# Designing a minibinder against a bacterial acylphosphatase

A tryptophan sits in a loop at the binding site of this acylphosphatase from a Gammaproteobacteria bacterium, just ahead of a helix that carries two arginines.

The target sequence is: MIEARKYTVSGLVQGVWYRRHAAEAATEIGIQGWVRNIPEGKVELLAKGDHEQFDQLQLALWKGSPMSNVTDVVFEPAEDFTAEGFTINWVEPPN

The 65-residue minibinder starts as: QKIKDFSTEELQKMLSATQYILYYRFKGLGVFAGISKTTEIYLQIISVILENELERREEEEKKNQ

This is the structural model for those sequences.
Amino acid sequence: MIEARKYTVSGLVQGVWYRRHAAEAATEIGIQGWVRNIPEGKVELLAKGDHEQFDQLQLALWKGSPMSNVTDVVFEPAEDFTAEGFTINWVEPPN
Amino acid sequence: QKIKDFSTEELQKMLSATQYILYYRFKGLGVFAGISKTTEIYLQIISVILENELERREEEEKKNQ
């Protein structure tokens, strides 16, 4: 029932506190993982949860932050991973 | 001269201003709808830099508690 997903969020989603709002929502839902900025102005989440939790996450990711404008939310299956809670990766991805 | 030379309040105001401009440009509303793509890119880069520095300061405050 628990599965891992990689979400990619497009739109005006960087520099608008999107990561903070996404992490707050994920924590409230009980999803484990993390969120980060990725190239081309997008946001990526690695999330682990059940289908009901992912349904709630989908709604939260489309809502975004007050100054964001989300144009797309997609996901694909991901390899399992270990995380405690849901956190924000403020460091840019490695090259 | 440097982003670290600005107070947290000054950075918050700068971030709010850039977010406001980007929001209305993205919606295609008002005078900001006409901002060039180059200007949009610079504003987004600036907003991310401000966001990261404000978060860095917030984390530093938590360590000092």

That tryptophan is W17, and the arginines are R19 and R20. The binder's first helix lies against the target loop running from G11 to W17 and a neighboring loop containing M67 and N69. Its second helix meets target Q14, G15 and W17, and reaches the arginines and W90.

All structures and changes in binding described here are computed predictions, and none is measured. Each variant makes one substitution in the baseline, meaning the best binder design so far.

## The target's L12 patch and arginine pair

What happens with F26->L, in the binder's first helix? The variant is predicted to bind worse. F26 spreads across target G11, L12, N69 and T71, whereas leucine reaches only L12 and N69. Binder Q44 gains contact with target L12, but this apparently does not make up for the ring's broad coverage.

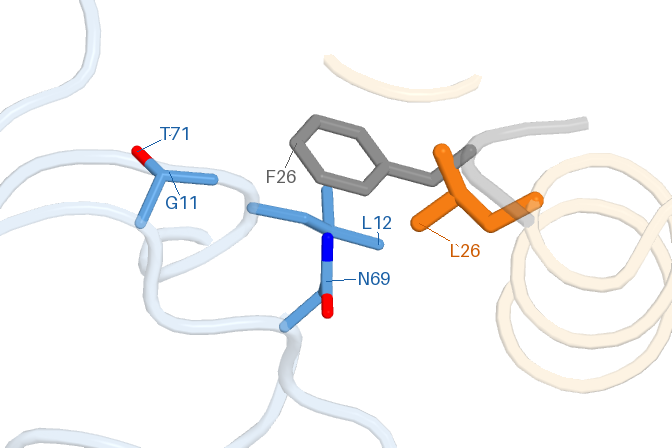
F26->L is shown with the old side chain in gray, the new one in orange, and target G11, L12, N69 and T71 in blue. Each close-up shows one of several predicted models, with close polar atoms joined by dashes; the text follows the consensus of the predictions, so the two can differ.

How does the neighboring substitution K27->Y fare? Predicted binding is worse. The lysine only grazes target N69, while the tyrosine forms a hydrogen bond to it. That looks like a gain, so the contacts do not explain the result.

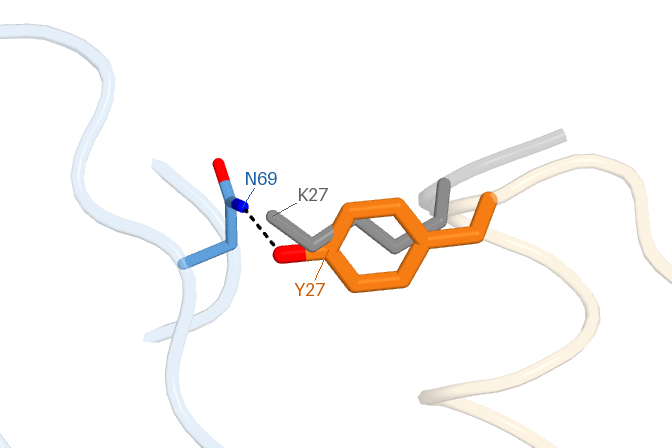
K27->Y is shown beside target N69.

What does E51->W do in the second helix? This variant is predicted to bind far worse. E51 rests against target G15, W17 and W90, hydrogen-bonds to the W17 backbone and forms a salt bridge with R19. Tryptophan is much bulkier and has no carboxylate to accept a backbone hydrogen bond or pair with arginine. These are plausible causes, though the variant cannot be placed reliably on the target.

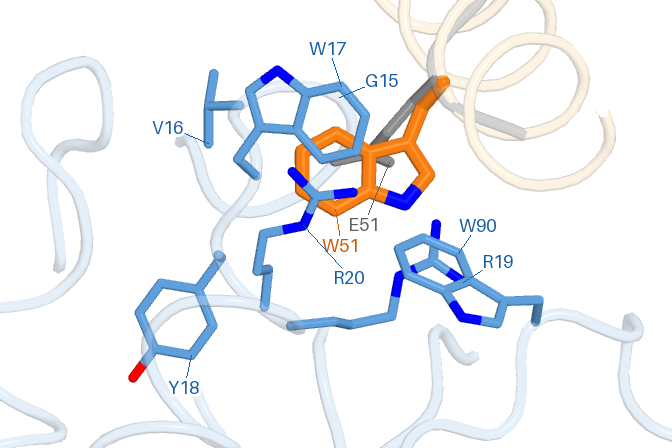
E51->W is laid onto the earlier design's pose, among target G15, W17, R19, R20 and W90.

What follows from a polar side chain at binder position 26, with F26->Q? Binding is predicted to be worse. Of the target residues under the phenylalanine, glutamine keeps L12 and gives up G11, N69 and T71. A flexible amide is probably a poor cover for a patch built around a leucine.

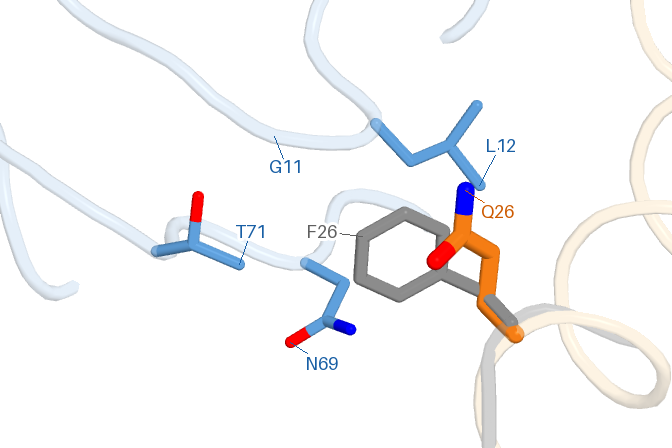
F26->Q appears with target G11, L12, N69 and T71.

Farther along the second helix, what is the effect of E58->L? The design is predicted to bind worse. E58 forms a salt bridge with target R20, which leucine merely brushes. Losing the attraction between opposite charges is the likely cost.

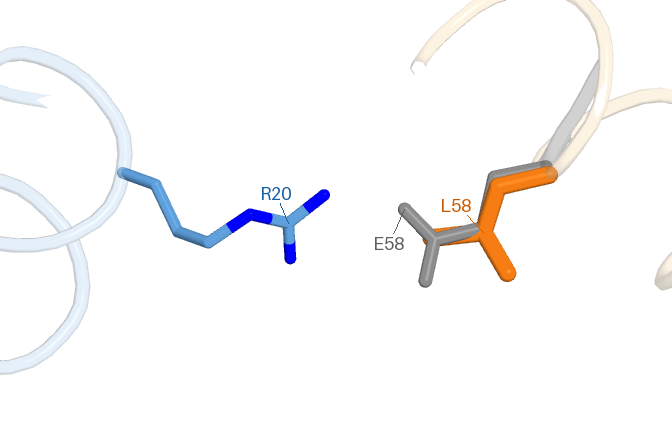
E58->L is drawn next to target R20.

## Around the target's tryptophans

How does L15->H, in the first helix, compare with the baseline? It is predicted to bind better, and it becomes the new baseline. Leucine simply lies against target W17. Histidine keeps that contact and adds hydrogen bonds to W17 and to the target's G15 backbone, probably helping because its ring offers both a flat face and polar nitrogens. The surrounding bonds also shift: binder S47 gains a hydrogen bond to the G15 backbone as binder Q19 loses its own.

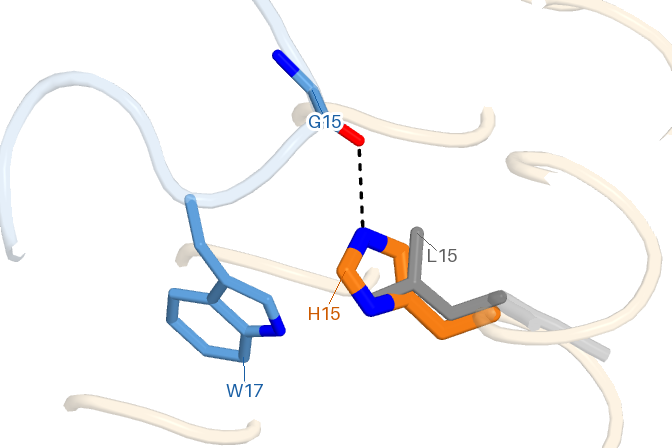
L15->H is shown with target G15 and W17.

With H15 now in the binder, what does E55->M change? Predicted binding stays about the same, so the baseline keeps E55. The glutamate pairs with target R20 and touches W90. Methionine gives up the salt bridge but lies against both target W17 and W90. Elsewhere, binder R56 gains contact with W90 and binder V48 loses target E92. The added nonpolar contact may roughly balance the losses.

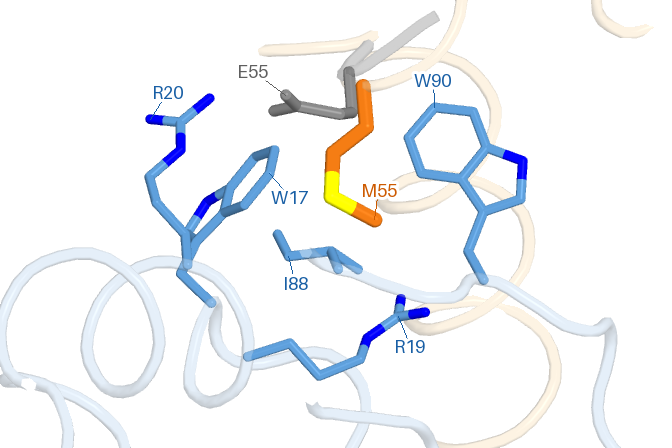
E55->M appears among target W17, R19, R20, I88 and W90.

## Along the target's loops

What comes of enlarging an aromatic side chain with Y23->W? The variant is predicted to bind about as well as the baseline, and it is not carried forward. Either ring rests on target M67. Aromatic faces generally suit methionine, and the larger one finds no additional partner.

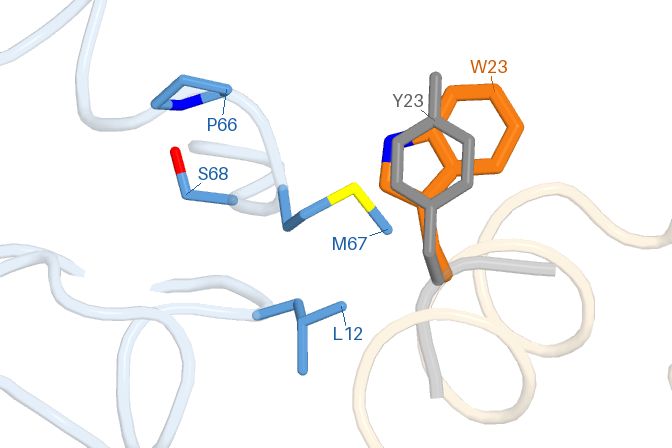
Y23->W is shown near target L12, P66, M67 and S68.

Where does F26->V leave the design? Predicted binding is essentially unchanged, and F26 stays. Like leucine, valine retains target L12 and N69 while losing G11 and T71. This time binder K27 gains a hydrogen bond to target N69, which may compensate, although a bond to N69 brings no benefit in K27->Y. Side-chain size alone evidently does not decide the outcome at position 26.

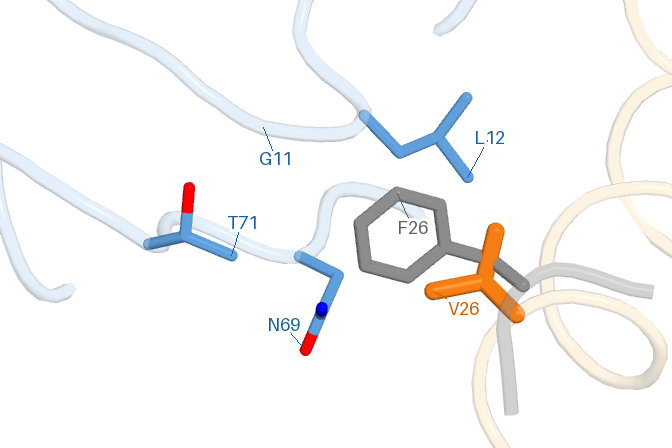
F26->V is drawn against target G11, L12, N69 and T71.

What happens when V48->T exchanges a methyl group for a hydroxyl? The binder is predicted to bind worse. In the baseline, V48 fits against target Q14 and E92, whereas threonine only skims Q14, G15, R19 and N37. Binder Q44 loses its packing and backbone hydrogen bond with target Q14, and binder E51 trades a backbone bond at target G15 for one at V16. Although binder N52 gains contact with target W90, the looser fit around Q14 probably matters more.

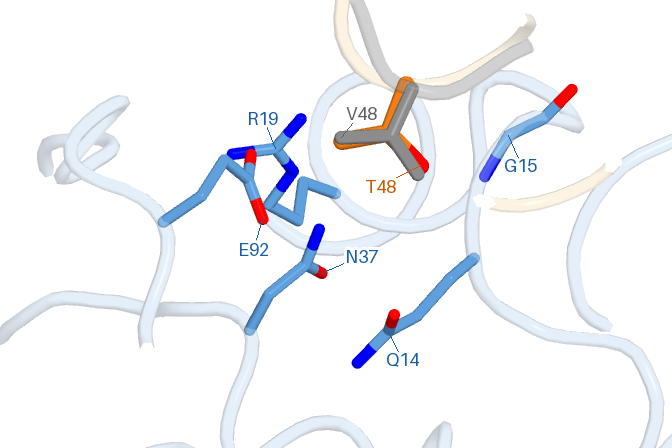
V48->T appears with target Q14, G15, R19, N37 and E92.

How does the exchange of isomers in L22->I turn out? Predicted binding is far worse. Both side chains contact target L12, but with isoleucine present, binder F26 loses target G11 and T71. Branching closer to the backbone may disturb how this stretch of helix sits. Since F26->V loses the same contacts with little effect, they alone do not explain so large a drop.

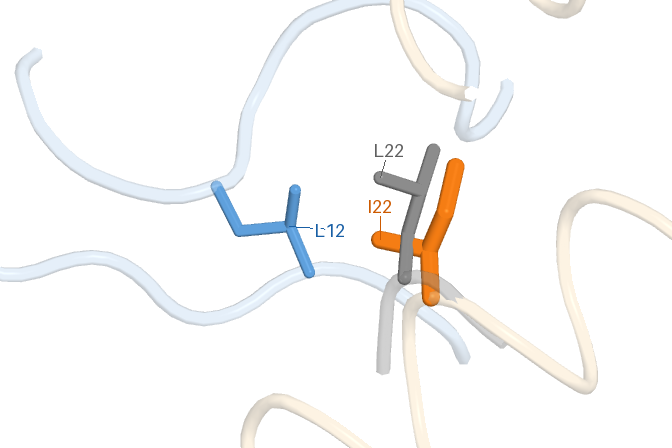
L22->I is shown beside target L12.

What is the result of making binder position 19 nonpolar with Q19->I? The variant is expected to bind much like the baseline, which stands. Both side chains touch target V16 and M67. Meanwhile, binder Q44 loses its hold on target Q14, and binder E51 loses its hydrogen bond to the target's G15 backbone. Any benefit from matching nonpolar neighbors may be canceled by those losses.

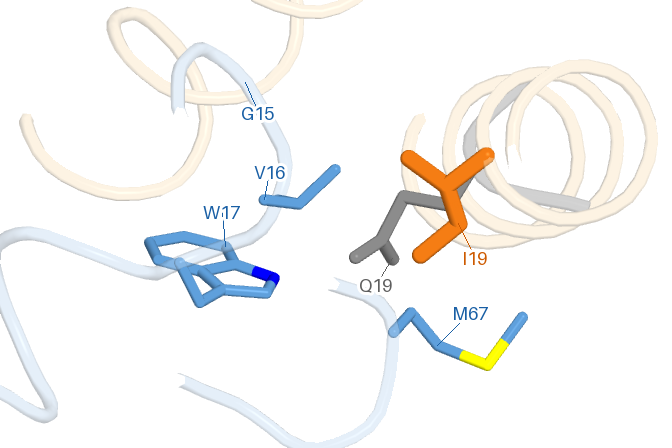
Q19->I is drawn among target G15, V16, W17 and M67.

## At the target's R19 and R20

What does reversing a charge with E58->R do? The design is predicted to bind worse. The salt bridge to target R20 gives way to a positive charge close to that arginine, where repulsion is likely. Together with E58->L, this suggests that the position is useful for its negative charge.

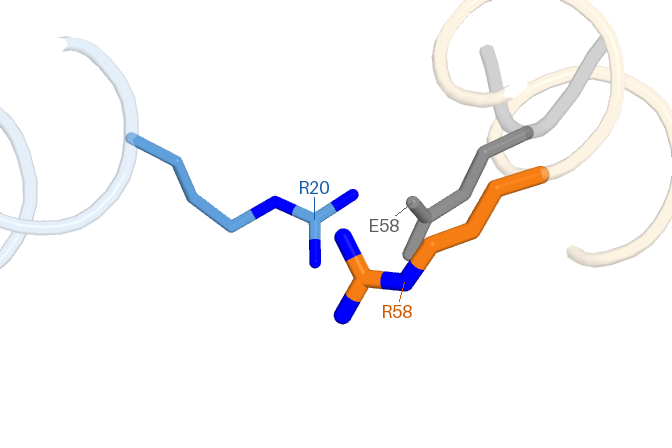
E58->R appears next to target R20.

How does a small polar residue fare at binder position 51, with E51->N? Binding is predicted to be far worse. The baseline glutamate hydrogen-bonds to the backbone of target G15 and W17 while pairing with R19, and the variant yields no dependable bound arrangement to compare. With both tryptophan and asparagine faring so poorly, the position seems to depend on glutamate's combination of reach and charge.

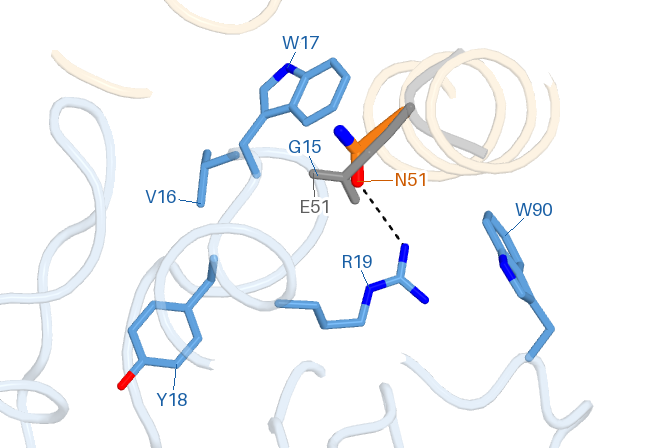
E51->N is overlaid on the earlier design's pose, with target G15, V16, W17, R19 and W90.

What about adding a negative charge one residue along, with N52->E? There is no appreciable change in predicted binding, and N52 remains. Asparagine hydrogen-bonds to target R19 and E92, while glutamate forms a salt bridge with R19 and touches W90 and V91. However, binder V48 loses target E92, and binder E51 loses its bond to the target's G15 backbone. The new salt bridge appears only to replace what is given up.

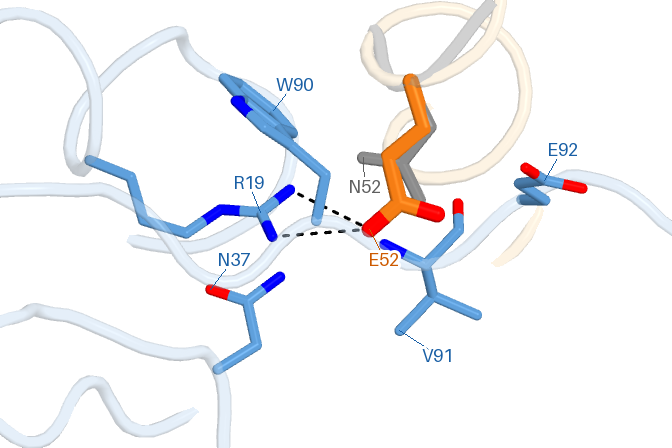
N52->E is shown with target R19, N37, W90, V91 and E92.

## On either side of the target's G15

What happens with histidine at binder position 19, in Q19->H? This variant is predicted to bind far worse. Histidine touches target V16 and M67 just as glutamine does, so the contacts leave the drop unexplained. One possibility is that a rigid, polar ring fits this space poorly.

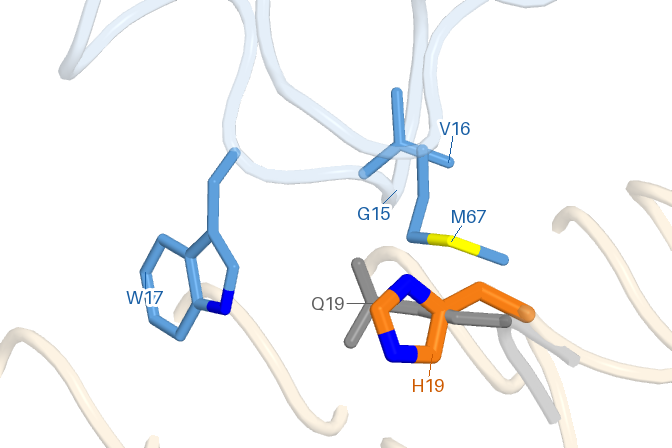
Q19->H appears among target G15, V16, W17 and M67.

How does Q19->M fare at the same position? It is predicted to bind better, and it joins H15 in the baseline. Methionine keeps the contacts with target V16 and M67 and extends to W17, which glutamine, isoleucine and histidine do not reach from here. Its long, flexible, nonpolar chain probably fills the space between these hydrophobic residues more fully.

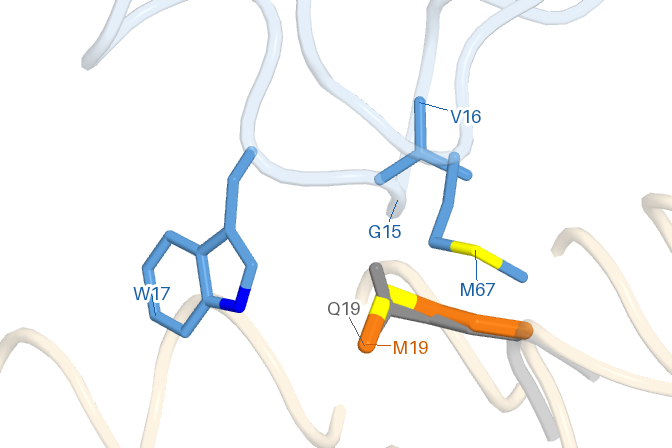
Q19->M is drawn with target G15, V16, W17 and M67.

What is the effect of a larger side chain at binder position 48, with V48->Y? Predicted binding is worse, so V48 stays. Tyrosine retains target E92 but loses Q14, while binder N52 gains a hydrogen bond to the target's W90 backbone. Threonine and tyrosine both give up close contact with Q14, which suggests that this is valine's main contribution.

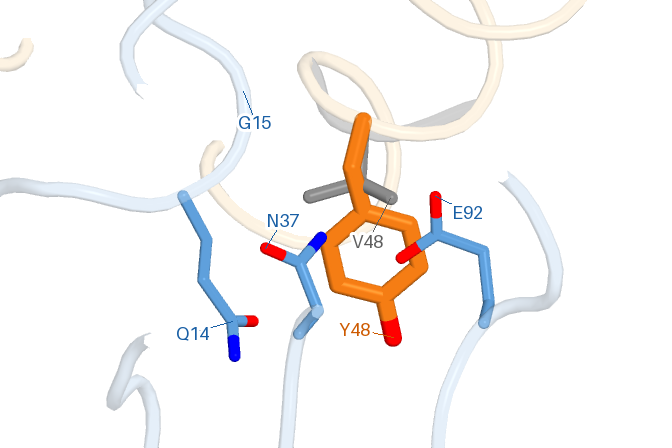
V48->Y is shown near target Q14, G15, N37 and E92.

## The interface as a whole

The best design carries L15->H + Q19->M. It is predicted to bind better than the starting design, and its interface is modeled with confidence.

Its sequence is: QKIKDFSTEELQKMHSATMYILYYRFKGLGVFAGISKTTEIYLQIISVILENELERREEEEKKNQ

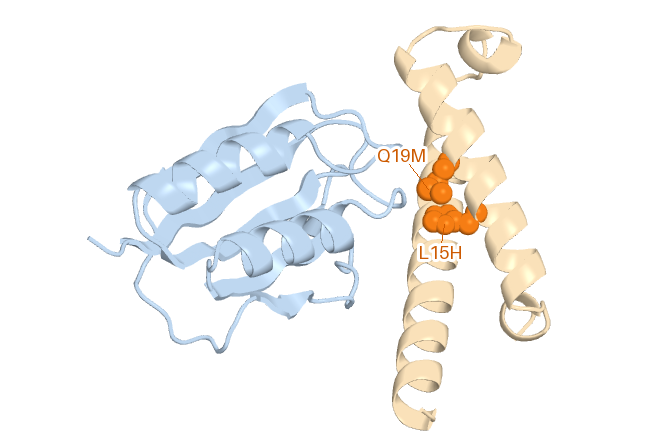
The whole final complex is shown with the target in pale blue, the binder in pale orange, and the side chains from L15->H + Q19->M as orange spheres.

The predictions favor a binder that combines hydrogen bonds to the target's Q14 to W17 backbone with close packing on the nearby side chains. On the binder's first helix, that means histidine at 15 to meet target G15 and W17, and a flexible, nonpolar methionine at 19 to span target V16, W17 and M67. Leucine at 22 suits target L12, and either tyrosine or tryptophan at 23 suits target M67. At 26, phenylalanine and valine both serve, while leucine and glutamine do less well.

On the second helix, the predictions strongly favor glutamate at 51, which links the target's loop backbone to R19. They also favor a compact, nonpolar valine at 48 against target Q14, and a negative charge at 58 opposite target R20. Binder positions 52 and 55 are more forgiving, accepting glutamate and methionine respectively.

The largest predicted penalties come from replacing binder E51, placing isoleucine at 22 or placing histidine at 19. Smaller ones argue against tyrosine at 27, threonine or tyrosine at 48, and leucine or arginine at 58. A new hydrogen bond or salt bridge does not by itself improve predicted binding here: both favored substitutions keep their position's existing packing and add to it at target W17.